Tuning an antibody against an Agaricales Aip3p/Bud6 domain protein

A glutamate juts from a helix, one turn from an arginine, on the target: an Aip3p/Bud6 N-terminal domain-containing protein from Agaricales. The binder is an antibody Fv. All structures and binding effects here are computed predictions, not laboratory measurements.

Target: MYASYSTPAPSSRTSTSSTNTNNSSGYNGSQKSLAPGDVPTLVHNLLSSTKQLQEILRQWSLNQATESQVSDVYVQVGTEFNAIIGAFAYHQIDLSDIHSIPQELRTVLENCLAQEPSSEVFQSFAPEMKKIFYKLLKGLQSRQAAWRAVVNREAPSDSR

Starting design: VH: EVKLEESGGGLVQAGGSMKLSCVASGFEFSKYYMNWVRQSPEKGLEWVAEIKNKNRKYATHYAESVKGRFSISRDDSRSTVYLQMNNLRAEDTGIYYCTRTHVVQRFVLEYWGQGTSVTVSS VL: DIVLTQSPASLAVSPGQRATISCRPSESVSSKRIYYVNWFQQKPGQPPKLLIYANNYRFSGVPARFTGSGSGTDFSLNIHPMEEDDIAMYFCQQYFGNTYTFGGGTKLEIK

The two are predicted to dock like this:
């Protein structure tokens, strides 16, 4: 069901660096130092982290991982999700239909981790979690055309 | 709607003991971890102790400055968390807050009570 | 222990302008894209209130004018536009080292 989201092949597009420069519009903070990271890399990291979250929760259900380890992976997912929201907003691509995903995941994990660890508990919550990951994947996929338009506008023109 | 109300503070002599209570309402208390954090002008905000929920067998964790002297406990039937403080010292003086943390975000001190004042005289 | 150095100790900002508060941990509090920094607001006579967790995650009910950023040993809280209701002490907090430590605070005032 859940499929890995592959990073698109490298393009001729000059990467928008996440270097700490103060001269780019759209940066926040006192230093205003960060351009958004490379969107394909951010998407890859987020989708990889959702797989890690599912796996660490499964390990928890078998007493092979702690709830602290589950918590750390959830925070990683949330942080990477916020980076994606910021990166797409920098490129004027709206993701408001999936803004609820971190809270939806939090609710599922809260209810799951309140139970005693068992394979039965994991199996009872796994469908809800996969539904949320599918929503994330579809939301990102629905923006691929808008992202390709951004890449084309920012790529050097080939006048030959 | 989430409400935490500390009590039990006051004046106590150095070397003495005191027990703080925090009554919770507006949420399912037994699902959450509870913490004590203190604040003084000299040391600012300082985390003191955590107690986990029943699923985690009420496991506790303490700041080094209070280990062996303080004990955190809870009574889920009364929606109350306690802090037993023994062998008190001047540096324990401050306002003591209880806070809750979510099991998924164990490091996030979400809501805080109004605090109860503890003064340790020499 | 990880010491958090906040700067400035005091800051005066005109309404509508940007307030920026710095938090510098004594060692990195970032690992594998996890940022172990939270921000709190404390108004006079009140307990601290959570604003931001995990560096840039706004807590429920926190206005969008509050933003967090940074990594490693260099974090900041931005308030833009500054409003009179934002007069308070602001504290950063880390949880990377299996303990919670707090910065010394920054007092934010109207200029």
């Amino acid at each position: 069901m859940y499929a890995s989201y592959s990073t698109p092949a490298p393009s001729s597009r000059t990467s928008t660096s996440s270097t700490n420069t103060n001269n780019s519009s759209g940066y926040n903070g006192s230093q205003k130092s960060l351009a958004p990271g490379d969107v394909p890399t951010l998407v890859h990291n987020l989708l990889s982290s959702t797989k890690q979250l599912q796996e660490i929760l499964r390990q928890w259900s078998l007493n092979q991982a702690t709830e602290s380890q589950v918590s750390d992976v959830y925070v990683q997912v949330g942080t990477e999700f916020n980076a994606i929201i910021g990166a797409f907003a920098y490129h004027q691509i709206d993701l408001s239909d999936i803004h609820s995903i971190p809270q939806e995941l939090r609710t599922v994990l809260e209810n799951c981790l309140a139970q005693e660890p068992s394979s039965e508990v994991f199996q009872s919550f796994a469908p809800e979690m996969k539904k949320i990951f599918y929503k994330l994947l579809k939301g990102l996929q629905s923006r691929q055309a808008a992202w390709r338009a951004v890449v084309n506008r920012e790529a050097p023109s080939d006048s030959r | 709607e989430v409400k935490l109300e500390e009590s039990g503070g006051g004046l106590v002599q150095a070397g003495g003991s005191m027990k703080l209570s925090c009554v919770a309402s507006g949420f399912e208390f037994s699902k959450y971890y509870m913490n004590w954090v203190r604040q003084s002008p000299e040391k600012g905000l300082e985390w003191v102790a955590e107690i986990k929920n029943k699923n985690r067998k009420y496991a506790t964790h303490y700041a080094e400055s209070v280990k062996g002297r303080f004990s955190i406990s809870r009574d889920d039937s009364r929606s109350t968390v306690y802090l037993q403080m023994n062998n008190l010292r001047a540096e324990d003086t401050g306002i003591y807050y209880c806070t809750r943390t979510h099991v998924v975000q164990r490091f996030v001190l979400e809501y805080w009570g109004q605090g109860t004042s503890v003064t340790v005289s020499s | 222990d990880i010491v958090l150095t906040q700067s400035p100790a005091s800051l005066a900002v005109s309404p509508g302008q940007r307030a920026t508060i710095s938090c510098r941990p004594s060692e990195s509090v970032s690992s594998k894209r996890i940022y172990y920094v939270n921000w709190f607001q404390q108004k006079p006579g009140q307990p601290p209130k959570l604003l931001i967790y995990a560096n840039n995650y706004r807590f429920s009910g926190v206005p969008a004018r509050f933003t967090g950023s940074g990594s490693g040993t260099d974090f900041s809280l931005n308030i833009h536009p500054m409003e009179e209701d934002d007069i308070a002490m602001y504290f950063c907090q880390q949880y990377f080292g299996n303990t919670y430590t707090f910065g010394g605070g920054t007092k934010l005032e109207i200029k």

Numbering runs sequentially along each chain. HC and LC mark the binder's heavy and light chains; unmarked residues are the target's.

Initially, HC His102 lies against that charged pair, Glu110 and Arg106, while HC Val104 rests on Tyr74 and Leu109. Each mutant is made from the incumbent, the best design so far, and compared with it.

1. Q: Does HC Val103→Pro strengthen the binder's hold on the target? A: No, predicted binding gets weaker. The valine only grazes Glu67, Ser71, Glu110 and Leu113, yet with proline the binder cannot be placed reliably. Proline may restrict the loop's backbone unfavorably in this design.

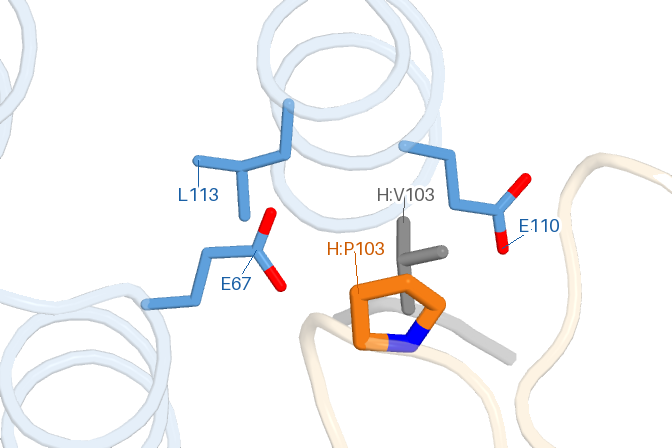
HC Val103→Pro, with the old side chain gray, the new one orange, and target Glu67, Glu110 and Leu113 blue. Each close-up shows one of several predicted models, with close polar atoms joined by dashes; the text follows the consensus of the predictions, so the two can differ.

2. Q: Does binding get worse or better with HC Phe107→Ile? A: Worse, the prediction says. The phenylalanine has no lasting target contact and the mutant's placement is uncertain, so contacts do not explain the loss. The starting design stays.

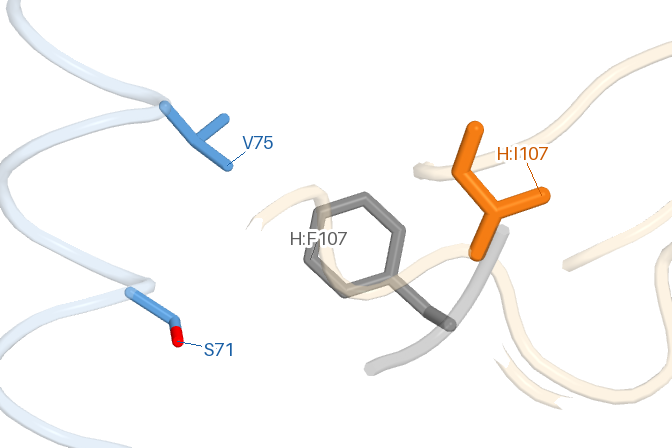
HC Phe107→Ile with target Ser71 and Val75.

3. Q: Does the HC His102→Ser mutant lose or gain affinity? A: It gains a great deal of predicted affinity and becomes the incumbent. Histidine presses against Arg106 and Glu110 and hydrogen-bonds to the latter; serine keeps only the bond. The binder shifts, bringing HC Tyr32 against Glu110, HC Val103 against Leu113 and HC Val104 against Arg106, while LC Arg33 stops packing against Glu80. The smaller side chain probably lets its neighbors settle closer.

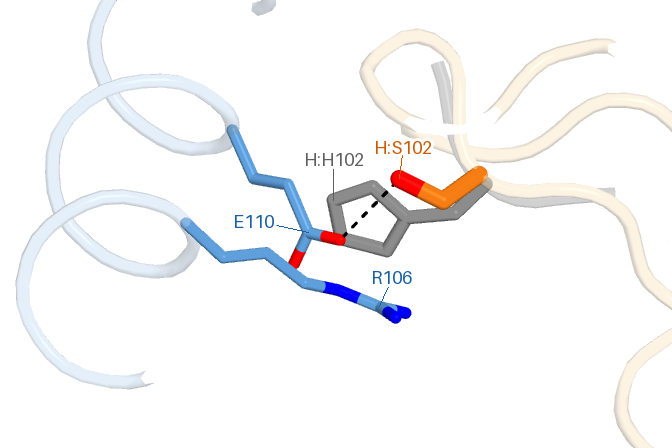
HC His102→Ser with target Arg106 and Glu110.

4. Q: Which direction does affinity move with HC Arg106→Ser? A: Downward, as modelled. The arginine lies along Ser68 and Ser71, whereas serine makes no consistent contact and the binder moves. Serine seems too short to reach this helix.

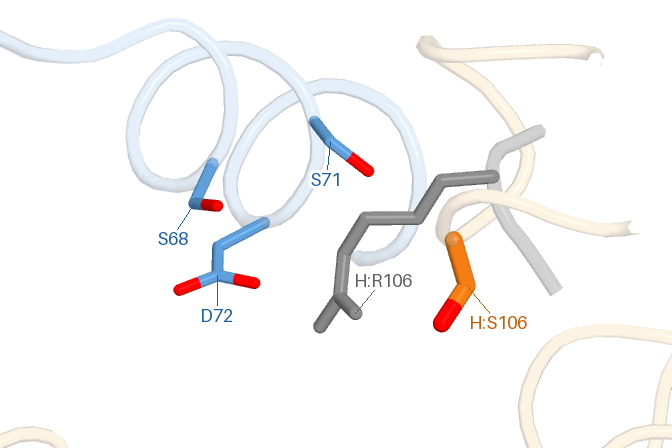
HC Arg106→Ser with target Ser68, Ser71 and Asp72.

5. Q: Is binding lost with HC Lys31→Asp/HC Ser102→Gln? A: Yes, predicted binding declines sharply. The lysine hydrogen-bonds to Asn111 and leans on Ala114; aspartate does neither. Glutamine packs against Arg106 and Glu110, hydrogen-bonding to the arginine instead of the glutamate. New backbone bonds form in the shifted complex, but HC Tyr32 loses its hold on Glu110. Either mutation could be responsible.

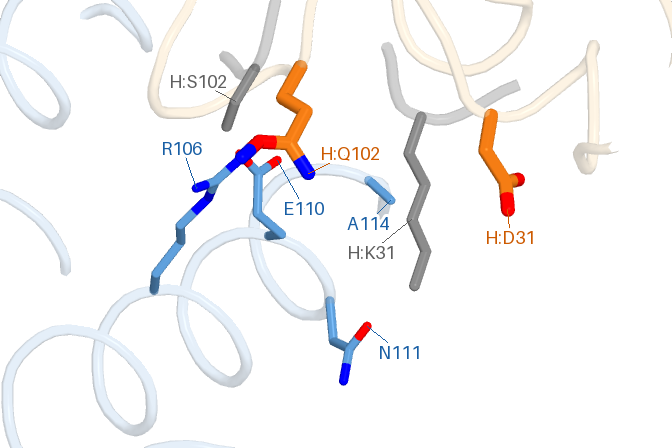
HC Lys31→Asp/HC Ser102→Gln with target Arg106, Glu110, Asn111 and Ala114.

6. Q: Should HC Arg106→Ile be avoided? A: Yes, computed binding drops steeply. Packing against Ser68 and Ser71 dwindles to a brush with Ser71. As the binder shifts, HC Asn55 loses its bonds to the Leu113 and Gln115 backbone, and HC Glu110 nears the like-charged target Glu110. Isoleucine, like serine, probably lacks the necessary reach.

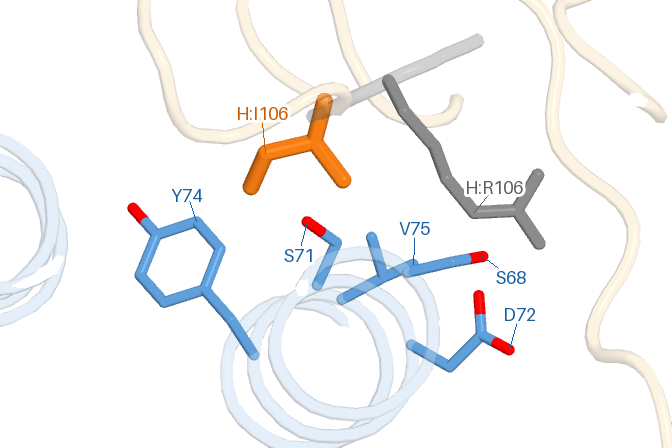
HC Arg106→Ile with target Ser68, Ser71, Asp72, Tyr74 and Val75.

7. Q: Does LC Ile34→His strengthen the binder's hold? A: No, predicted binding stays roughly where it was, and the incumbent remains. Isoleucine sits against Asp72, Val75 and Gln76, while histidine finds no stable partner. New packing in the shifted complex, HC Asn55 on Gln115 and HC Phe107 on Ser68, may offset this and other losses.

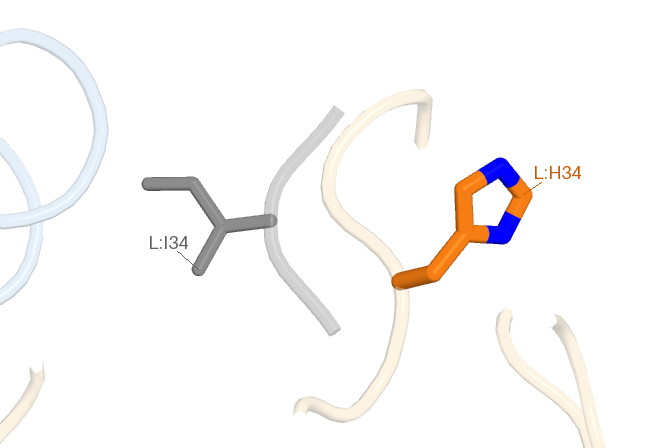
LC Ile34→His, with the old binder laid onto the new pose.

8. Q: Does binding get worse or better with HC Asn53→Ile/HC Gln105→Phe? A: Most likely neither, by the prediction, so neither mutation is kept. Isoleucine reaches Ala114, where asparagine had no regular contact. Phenylalanine still meets Tyr74 but trades glutamine's hydrogen bond to Arg106 for packing against Val75 and Arg106. HC Asn55 loses its bonds to the Leu113 and Gln115 backbone, so gains and losses may cancel.

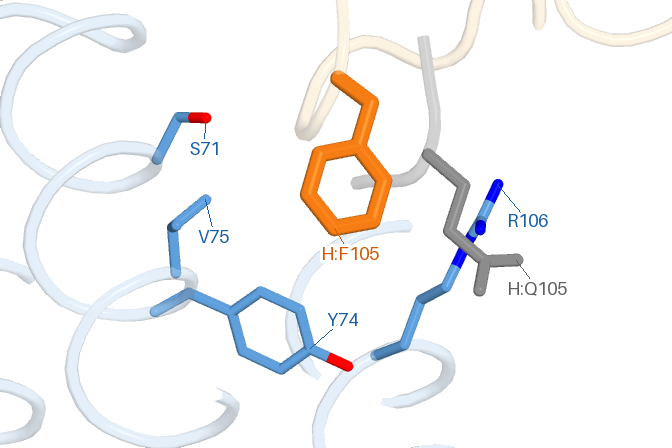
HC Gln105→Phe with target Ser71, Tyr74, Val75 and Arg106.

9. Q: Does the HC Val104→Thr mutant lose or gain affinity? A: It loses predicted affinity heavily. Valine nestles among Tyr74, Arg106, Leu109 and Glu110, its backbone hydrogen-bonded to Ser71. With threonine, no trustworthy arrangement emerges. The two are similar in shape, so the likely cost is burying a hydroxyl where a methyl group met nonpolar surface.

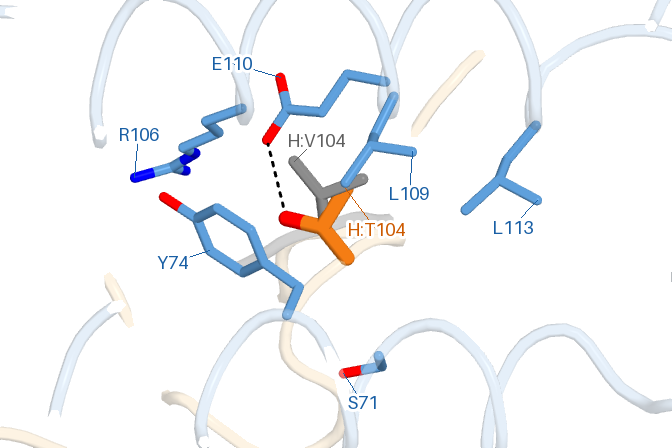
HC Val104→Thr with target Ser71, Tyr74, Arg106, Leu109 and Glu110.

10. Q: Which direction does affinity move with HC Phe107→Ile, now alongside HC Ser102? A: Far downward, as computed. In this incumbent the ring rests on Val75; isoleucine loses that contact and the binder moves. Since the mutation also hurt when the contact was absent, the ring may help shape the loop as well.

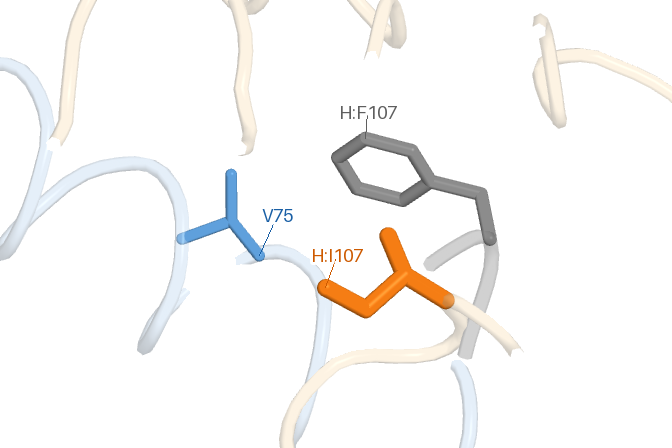
HC Phe107→Ile with target Val75.

11. Q: Is binding lost with LC Tyr57→Leu? A: No, a large gain is predicted, and this mutant becomes the incumbent. Leucine keeps tyrosine's contacts with Gly78 and Asn82 and adds Thr79. The binder resettles, with HC Val103 meeting Glu67 and LC Ser31 hydrogen-bonding to Asp72. Glycine leaves a shallow spot on a helix, which leucine may fit better than a long, rigid ring.

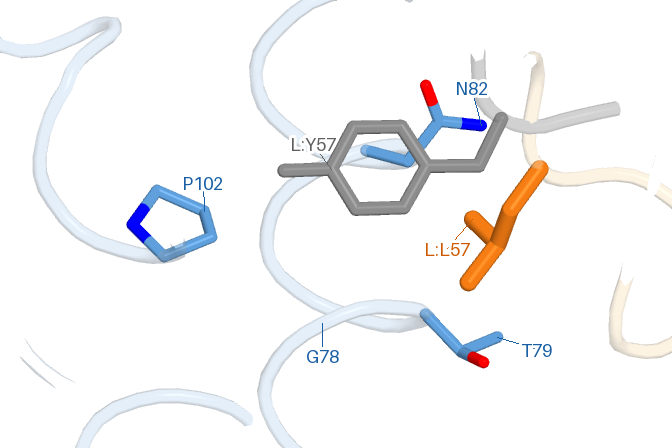
LC Tyr57→Leu with target Gly78, Thr79, Asn82 and Pro102.

12. Q: Should HC Ser102→Arg/LC Ile34→Val be avoided? A: Yes, expected binding drops greatly. Arginine replaces serine's hydrogen bond to Glu110 with a salt bridge, but lies against the like-charged Arg106, and HC Tyr32 loses Glu110. Valine keeps Val75 and Gln76 but gives up Asp72. Crowding and repulsion are plausible causes, though neither mutation is tested alone.

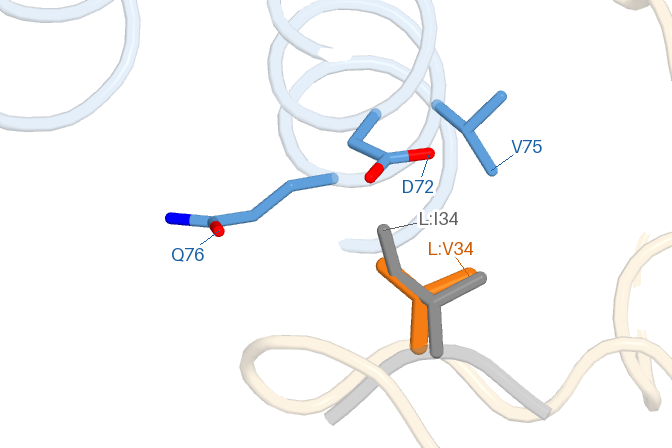
LC Ile34→Val with target Asp72, Val75 and Gln76.

13. Q: Does HC Val103→Pro/HC Gln105→Leu strengthen the binder's hold? A: Yes, it strengthens predicted binding, and both mutations are kept. Valine packs against Glu67, Glu110 and Leu113, whereas proline only skims Glu67 and Ser71. Leucine stays on Tyr74 without glutamine's bond to Arg106. These thinner contacts do not explain the gain. Proline alone hurt the starting design, so the leucine or the intervening mutations may change its effect.

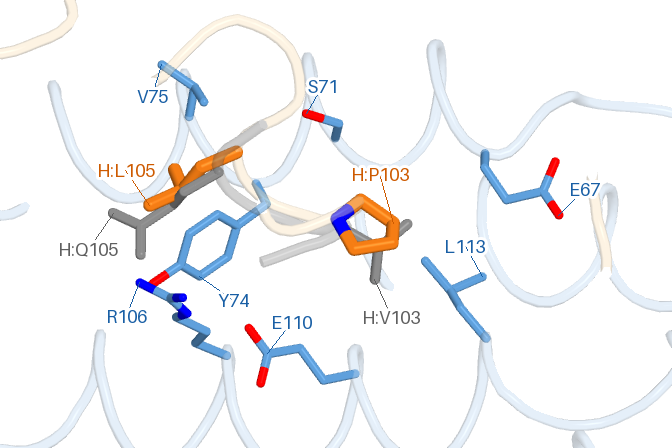
HC Val103→Pro/HC Gln105→Leu with target Glu67, Ser71, Tyr74, Arg106, Glu110 and Leu113.

14. Q: Does binding get worse or better with HC Ser102→Tyr/LC Leu57→Asn? A: Much worse, by the prediction. Tyrosine lies against Glu110 without serine's hydrogen bond, and asparagine scarcely meets Gly78, Thr79 and Asn82, which leucine covers. The binder shifts and loses packing at Ser68 and Val75. Added bulk at one site and polarity at the other could each contribute.

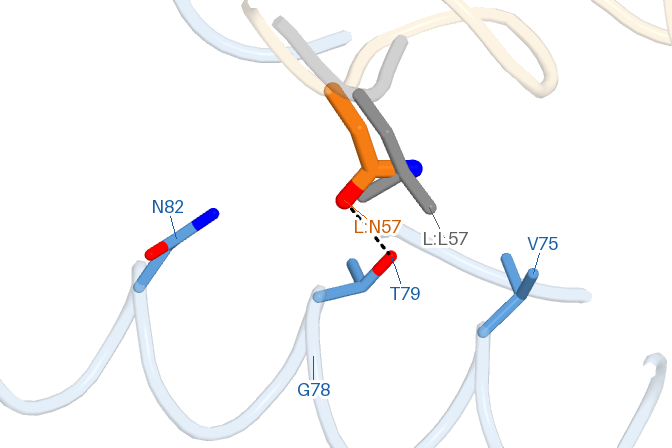
LC Leu57→Asn with target Val75, Gly78, Thr79 and Asn82, the old binder laid onto the new pose.

The best design carries HC His102→Ser/HC Val103→Pro/HC Gln105→Leu/LC Tyr57→Leu. Its interface is modelled with confidence, and it is predicted to bind far better than the start.

Final design: VH: EVKLEESGGGLVQAGGSMKLSCVASGFEFSKYYMNWVRQSPEKGLEWVAEIKNKNRKYATHYAESVKGRFSISRDDSRSTVYLQMNNLRAEDTGIYYCTRTSPVLRFVLEYWGQGTSVTVSS VL: DIVLTQSPASLAVSPGQRATISCRPSESVSSKRIYYVNWFQQKPGQPPKLLIYANNLRFSGVPARFTGSGSGTDFSLNIHPMEEDDIAMYFCQQYFGNTYTFGGGTKLEIK

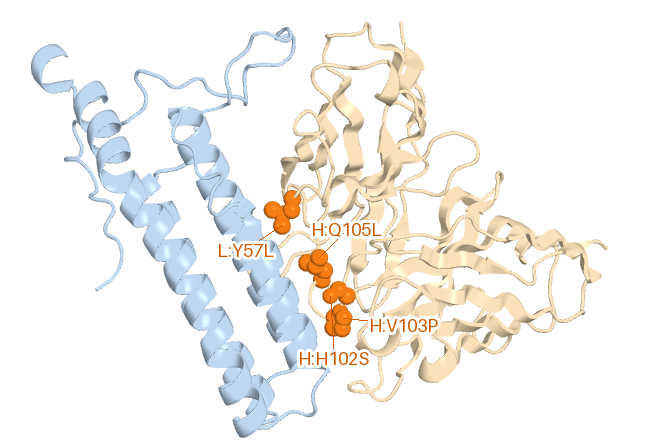
The final complex, with the target pale blue, the binder pale orange and the changed side chains as orange spheres.

The predictions favor a nonpolar center: HC Val104 among Tyr74, Leu109 and their neighbors, HC Phe107 on Val75, and HC Leu105 on Tyr74, paired with HC Pro103. They favor small, polar HC Ser102 sharing Glu110 with HC Tyr32, long HC Arg106 reaching Ser68, Ser71 and Asp72, and aliphatic LC Leu57 over Gly78, Thr79 and Asn82. At the rim, HC Lys31 bonds to Asn111, HC Asn55 to the target backbone, and HC Arg56 to Glu67.

They disfavor threonine at HC 104, isoleucine at HC 107 and shorter side chains at HC 106. Larger residues at HC 102, aspartate at HC 31 and asparagine at LC 57 also look unfavorable, although, histidine at HC 102 aside, that evidence comes only from double mutants.